Mutations in a minibinder against a MerR family transcriptional regulator

The target was a MerR family transcriptional regulator from Alphaproteobacteria.

Target sequence: MASAGMTIGDAAARTQCTPATIRYYEEIGLLRPVGRGANGRRAYGHPEIHRLRFIRRCRDLNFPIDDIRSLLDVMDARAPSCLSARDLTLQHLETVRARRIELEALERTLKTMAATCTDACVARPASQCALIVDLAT

Starting binder, 87 residues: GRRKYSDSELLQAMERQMSEFFEDFAFDLEDAGDKGGIKKVKEDGYADLREHYRHIYDYLIENNASEELFALIFAMYEAALEIVLAA

In silico complex, binder last:
Amino acid sequence: MASAGMTIGDAAARTQCTPATIRYYEEIGLLRPVGRGANGRRAYGHPEIHRLRFIRRCRDLNFPIDDIRSLLDVMDARAPSCLSARDLTLQHLETVRARRIELEALERTLKTMAATCTDACVARPASQCALIVDLAT
Amino acid sequence: GRRKYSDSELLQAMERQMSEFFEDFAFDLEDAGDKGGIKKVKEDGYADLREHYRHIYDYLIENNASEELFALIFAMYEAALEIVLAA
Repeated sequence: MASAGMTIGDAAARTQCTPATIRYYEEIGLLRPVGRGANGRRAYGHPEIHRLRFIRRCRDLNFPIDDIRSLLDVMDARAPSCLSARDLTLQHLETVRARRIELEALERTLKTMAATCTDACVARPASQCALIVDLAT
Repeated sequence: GRRKYSDSELLQAMERQMSEFFEDFAFDLEDAGDKGGIKKVKEDGYADLREHYRHIYDYLIENNASEELFALIFAMYEAALEIVLAA
């Protein structure tokens, strides 16, 4: 059963993607259409596995699909230089920093809301819970 | 998105991915050999369809798909799930 190329299930297992994710990447053009083996089944080779792992790592870093498309252009030598990959990474870093600031603000808000619910609040009916009343407005 | 697709183009993309799913599912069923293998293929297929729907839903949102297309895609997914579970 070790034929030339892997099935979509094998490729998914090797790249920690799902078959649905691989089909999606093919549909949106991140992965090139793959060839077919003698049995008519799609066959994934090492170049496809390498590319899927690259995409997976970019997703792990929360790069959006459009940025991954641009990074793949660099990998495929369709971008003018490695500087475009650096610039995309620096842009993404600023996005991550902004999200961190937003999460820090959310954390402060949640701490304040939790602080309005003391041990005495736990003994009260839900209709008198300041936390629930505040969330309900 | 950068490019806006028509409802027809989105439906065609959905149909292509669904066709590829059932092609893979049929191959996996053929390879399974016994009740335990078939049960696993069905379980994996169910999970695969749910993930496929998540991708399509996001794609429809990004492209401002009509409510009619959302309803059609959901109905196609429910039908696909029934086929997988009945296999």

All structures and outcomes were computed rather than measured, with each mutation's effect inferred from the predicted interface.

1. The E23Y mutation, in the binder's first helix, was predicted to reduce affinity relative to the baseline, the best design so far and here the starting binder. Glu23 had formed salt bridges with target Arg36 and Arg42. Tyrosine instead lay against Arg36 and Gly40 and hydrogen-bonded to the Gly40 backbone, while binder Glu20 took over the pairing with those arginines. These basic loops seemed better served by a carboxylate at position 23, and Glu23 was kept.

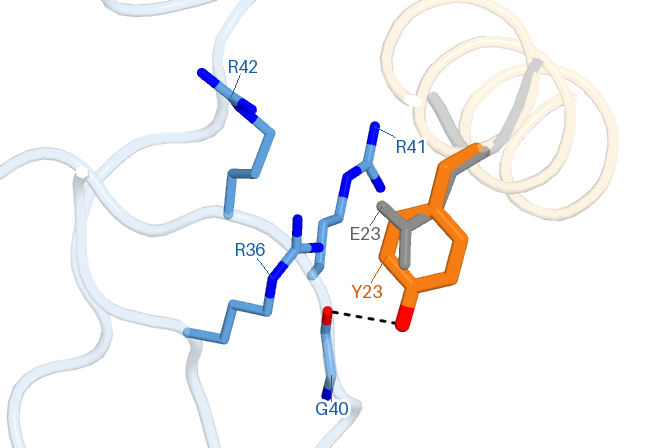
E23Y beside target Arg36, Gly40, Arg41 and Arg42, with the old side chain gray, the new one orange and target residues blue. In every panel, a dashed line is a polar contact in that particular model; the text goes by what most predictions agree on, which may be fewer bonds.

2. After F21W, also in the first helix, the binder showed a predicted loss in affinity. Tryptophan rested against target Arg23 as phenylalanine had, but the binder shifted on the target. New contacts appeared, including a salt bridge from binder Arg2 to target Asp73, while binder Arg16 lost its bridge to target Glu27 and binder Glu23 its bridge to Arg42. The larger ring probably could not be accommodated in the original orientation, and the mutation was dropped.

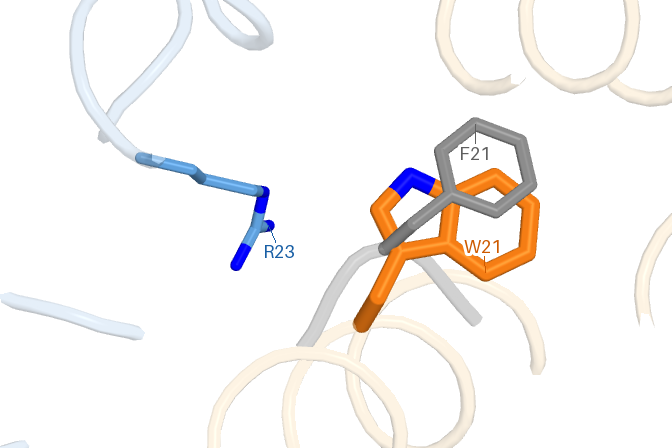
F21W beside target Arg23.

3. Relative to the baseline, A13V gave a roughly equivalent binder in the prediction. Valine, in the first helix, touched target Glu27 just as alanine had. Elsewhere, binder Gln17 gained contact with target Arg23, and binder Glu20 lost contact with Arg42. The added methyl groups apparently offered little to an acidic neighbor, and the baseline was unchanged.

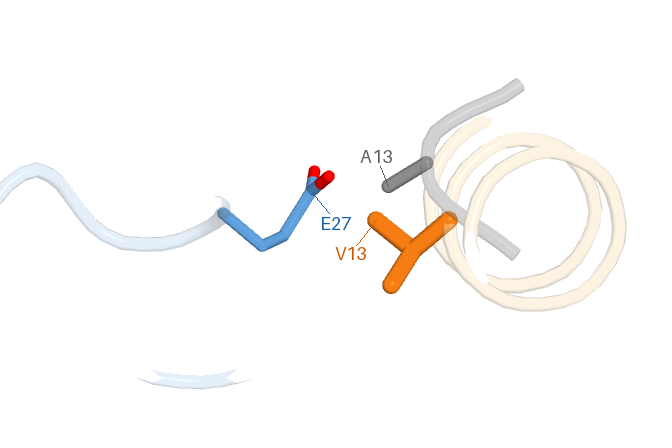
A13V beside target Glu27.

4. Following A13K, the binder was expected to hold the target less tightly. Lysine might in principle have paired with target Glu27, which alanine merely touched, but the mutant could not be placed on the target with confidence. With no dependable contacts to examine, the cause remained unclear, and Ala13 stayed.

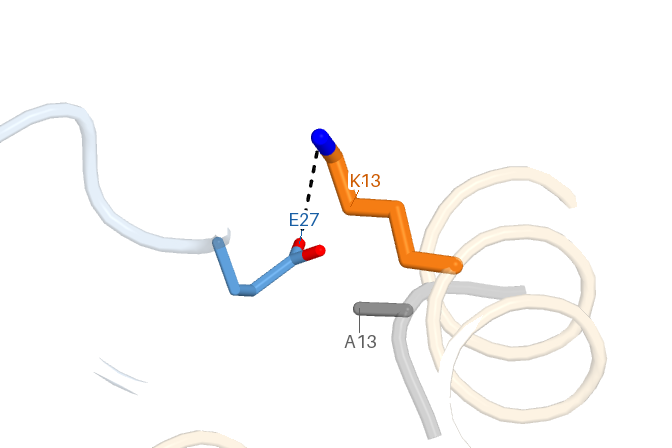
A13K beside target Glu27.

5. The E51L mutation, in the binder's second helix, sharply reduced predicted affinity. Glu51 had lain against target Thr18 and Ala20, at the start of a target helix, and the leucine mutant had no reliable binding arrangement. Threonine hydroxyls and the exposed amides at a helix's beginning generally suit a carboxylate, so the loss may have reflected leucine's inability to accept hydrogen bonds. Glu51 was retained.

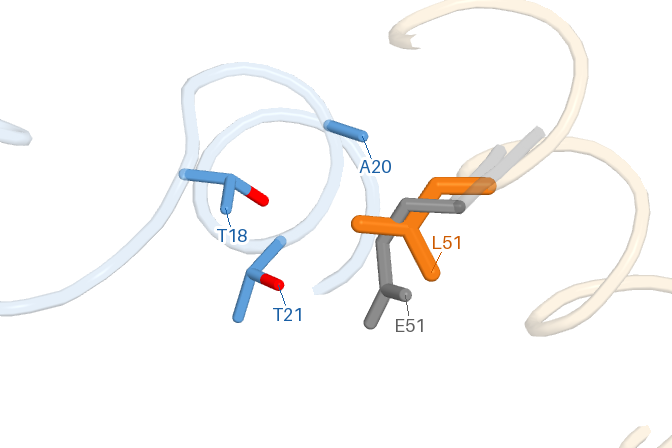
E51L beside target Thr18, Ala20 and Thr21.

6. After D24N, in the first helix, the computed affinity fell far below the baseline. Asp24 had touched target Ile8 and formed salt bridges with Arg23 and Arg42, linking a target helix to a neighboring loop. With asparagine, the prediction no longer settled on a complex. Because the two side chains are nearly the same size, the negative charge was probably what mattered, and Asp24 was kept.

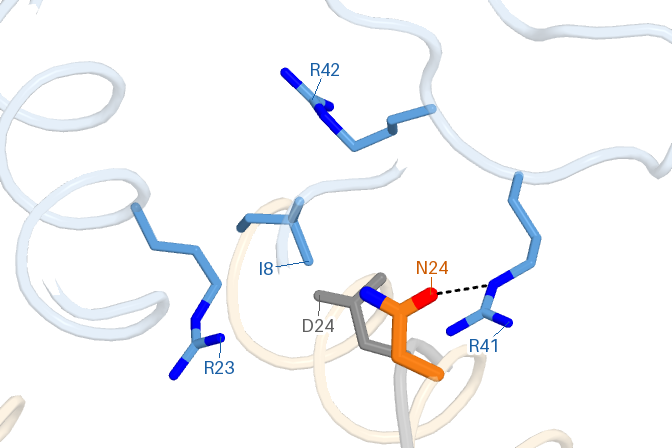
D24N beside target Ile8, Arg23, Arg41 and Arg42.

7. Relative to the baseline, F27N made a better predicted binder. Phe27, in the first helix, had rested on Gly40 and Arg41 in a target loop. Asparagine kept the contact with Arg41 and added a hydrogen bond to it. That arginine also changed partners, gaining a salt bridge with binder Glu30 and losing the one with Asp28. A small polar group seemed to suit this charged loop better than an aromatic ring, and the mutant became the baseline.

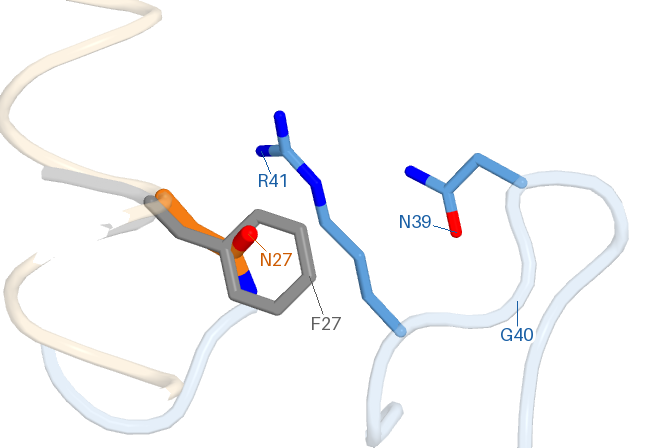
F27N beside target Asn39, Gly40 and Arg41.

8. Following I73M, the binder was predicted to bind about as tightly as the baseline. Position 73 lay in the binder's third helix, and neither isoleucine nor methionine made persistent contact with the target. Exchanging one hydrophobic side chain for another away from the interface evidently mattered little, and the mutation was not carried forward.

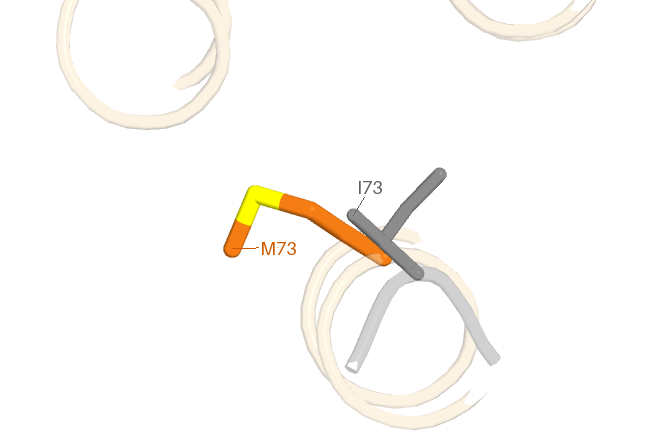
I73M, with no target residue near enough to be drawn.

9. The A13Y mutation lowered the modelled affinity. Tyrosine lay against target Glu27, as alanine had, without gaining a hydrogen bond, and binder Glu20 lost its contact with target Arg42. The same contact had disappeared in the neutral A13V mutant, so it did not by itself explain the decline. Ala13 remained in the baseline.

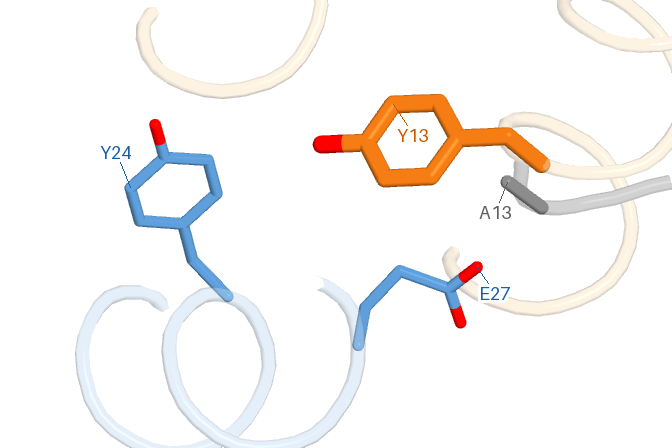
A13Y beside target Tyr24 and Glu27.

10. After Q17Y, the binder showed a large loss in predicted affinity. Gln17, a turn along the first helix from Ala13, had rested against target Glu27. The tyrosine mutant yielded no trustworthy placement on the target. A rigid ring may have been too bulky where the two helices met, although there were no new contacts to confirm this. The mutation was discarded.

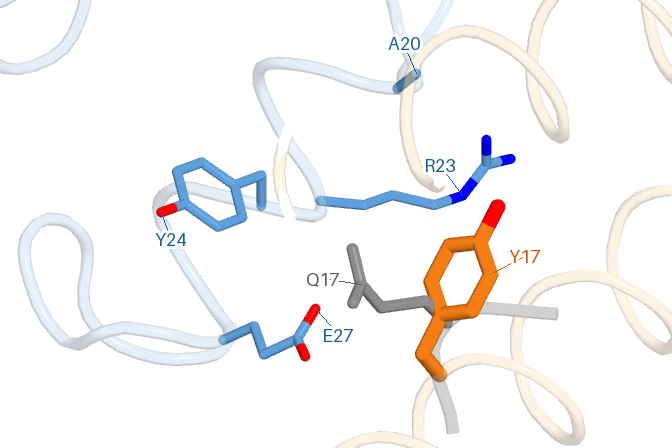
Q17Y beside target Ala20, Arg23, Tyr24 and Glu27.

11. Relative to the baseline, A13N produced a poorer binder in the prediction. Asparagine touched target Glu27 as alanine had, and no other contact changed, so the interface offered no explanation. Asparagine's weaker preference for helices was one possible contributor, though it could not account for the losses with lysine and tyrosine. Alanine was again kept.

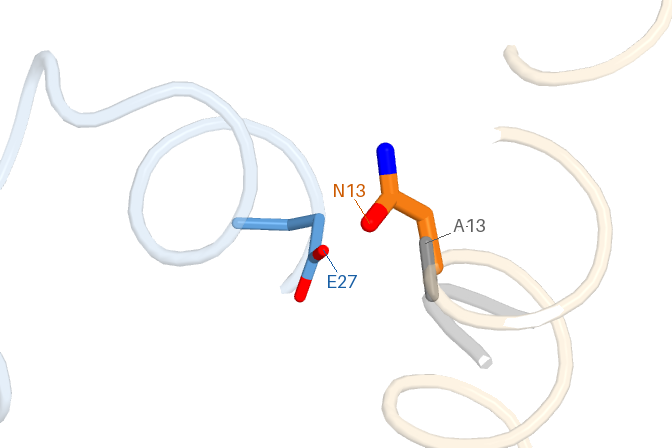
A13N beside target Glu27.

12. Following D31I, the binder was expected to bind far less tightly. Asp31, toward the end of the first helix, had formed a salt bridge with target Arg41, and the isoleucine mutant had no well-defined bound position. A branched hydrocarbon could offer the arginine neither charge nor hydrogen bonds, which plausibly explained the loss. The baseline kept Asp31.

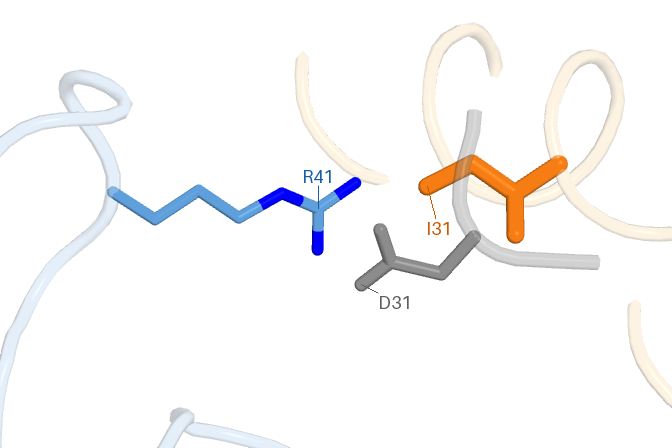
D31I beside target Arg41.

13. The E20L mutation, in the first helix, enhanced predicted affinity. Glu20 had touched target Arg42 but also sat near the like charge of target Glu26. Leucine preserved the contact and removed that repulsion, the likely source of the gain. Binder Gln17 now lay against target Arg23 and hydrogen-bonded to its backbone and to Glu27. Although binder Glu23 lost its salt bridge to Arg42 and binder Asp48 its contact with Pro19, the mutant became the baseline, carrying F27N and E20L.

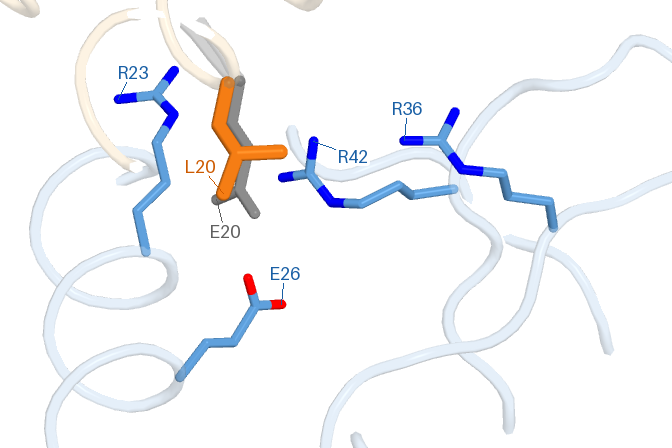
E20L beside target Arg23, Glu26, Arg36 and Arg42.

14. After K40Q, the computed affinity remained about level with the baseline. Neither lysine nor glutamine at this position in the binder's second helix engaged the target consistently. Removing a positive charge outside the interface thus brought no evident benefit, even against an arginine-rich site, and Lys40 was left in place.

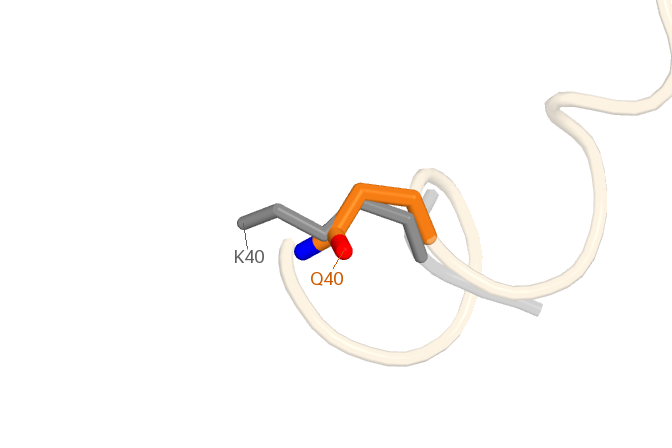
K40Q, with no target residue near enough to be drawn.

15. Relative to the baseline, Q17E made a weaker predicted binder. Gln17 had hydrogen-bonded to target Glu27 and the Arg23 backbone. Glutamate lost these bonds and brought a negative charge up against Glu27. In the second helix, binder Glu51 also lost hydrogen bonds to target Thr18 and Thr21, and binder Tyr59 parted from Ile28. Repulsion and the loss of a hydrogen-bond donor probably loosened the interface, and Gln17 was retained.

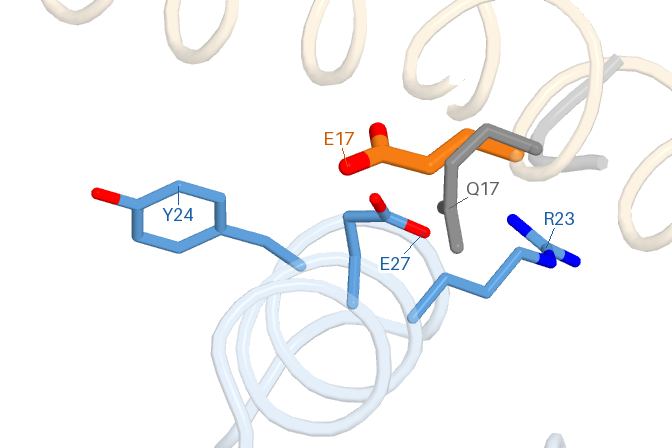
Q17E beside target Arg23, Tyr24 and Glu27.

16. Following A13K, now made on the baseline containing F27N and E20L, the binder was predicted to bind about as tightly as before. Lysine kept alanine's contact with target Glu27 and added a salt bridge, but binder Gln17 lost its hydrogen bond to the target Arg23 backbone. These changes may have offset each other. The contrast with mutant 4 suggested that the effect of lysine depended on the surrounding sequence. It was not adopted.

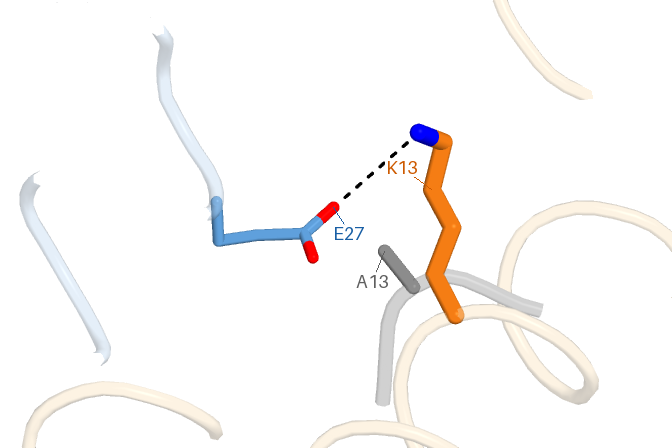
A13K beside target Glu27.

17. The F21D mutation greatly reduced predicted affinity. Phe21 had lain against target Arg23, and although aspartate offered a complementary charge, no credible complex emerged. The ring may have supplied close packing or a cation–π interaction that a short carboxylate could not replace. Together with F21W, this suggested a need for a hydrophobic side chain of about phenylalanine's size, and Phe21 stayed.

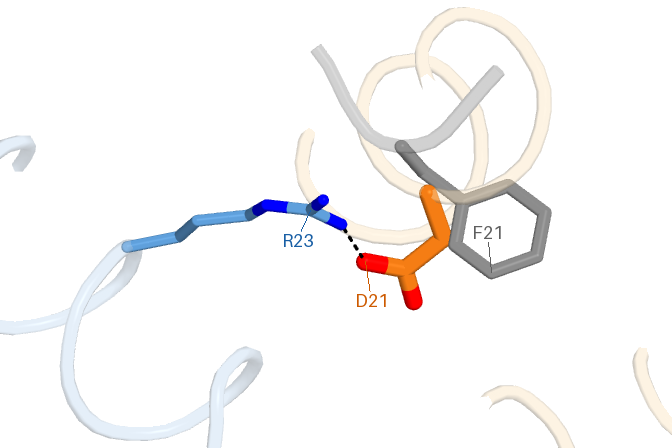
F21D beside target Arg23.

18. After H52T, in the second helix, the binder showed a predicted gain in affinity. His52 had only rested against target Arg23, whereas threonine hydrogen-bonded to it. Binder Leu20 gained contact with the same arginine, and binder Glu23 recovered its salt bridge to Arg42. Hydrogen bonds from binder Gln17 to target Glu27 and from binder Asp48 to the Ala20 backbone were lost. The smaller, hydroxyl-bearing side chain probably fitted better around Arg23, and the mutant became the baseline.

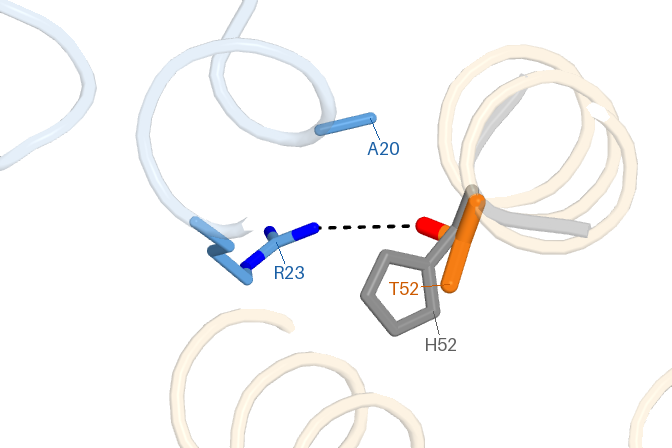
H52T beside target Ala20 and Arg23.

The best design overall combined F27N, E20L and H52T. It had a confidently modelled interface and was predicted to bind far better than the starting binder.

Final sequence: GRRKYSDSELLQAMERQMSLFFEDFANDLEDAGDKGGIKKVKEDGYADLRETYRHIYDYLIENNASEELFALIFAMYEAALEIVLAA

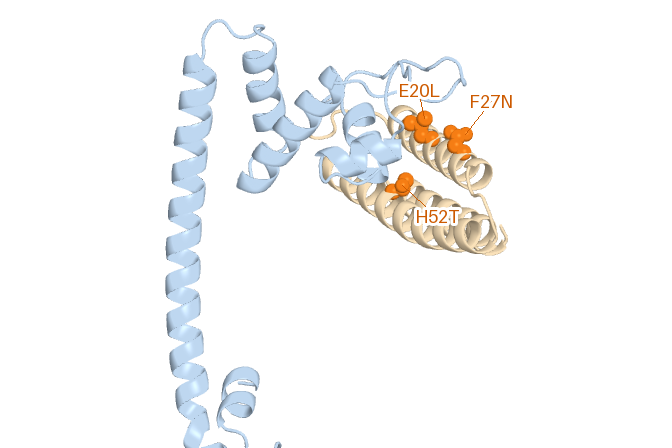
The final complex, with the target pale blue, the binder pale orange and the side chains that differ from the start shown as orange spheres.

Against this target, the predictions favored a binder that surrounded Arg23 and met the loop arginines with acidic or polar groups. Binder Asp24 paired with target Arg23 and Arg42, binder Glu23 with Arg36 and Arg42, and binder Asp31 with Arg41. Removing the charge at any of these positions lowered predicted affinity, most severely at 24 and 31. Around target Arg23, the preferred side chains were phenylalanine at 21 and a small hydrogen-bonding threonine at 52. Beside target Arg41, asparagine at 27 was favored over an aromatic ring.

Acidic side chains were not favored everywhere. Near target Glu26 and Glu27, the predictions preferred uncharged residues: leucine at 20 and glutamine, with its hydrogen-bond donor, at 17. On the second helix they favored glutamate at 51, which hydrogen-bonded to target Thr18 and Thr21 in the final model. Binder Arg16, Glu30, Asp48, His55 and Tyr59 also contributed contacts, but their requirements were not tested. Nothing tried at 13 improved on alanine, and the mutations at 40 and 73 made little difference.

The choices to avoid, by these predictions, were a carboxylate at 17 or 20, a bulky ring at 13 or 17, a larger ring or a short acid at 21, and hydrophobic replacements for the acids at 31 and 51.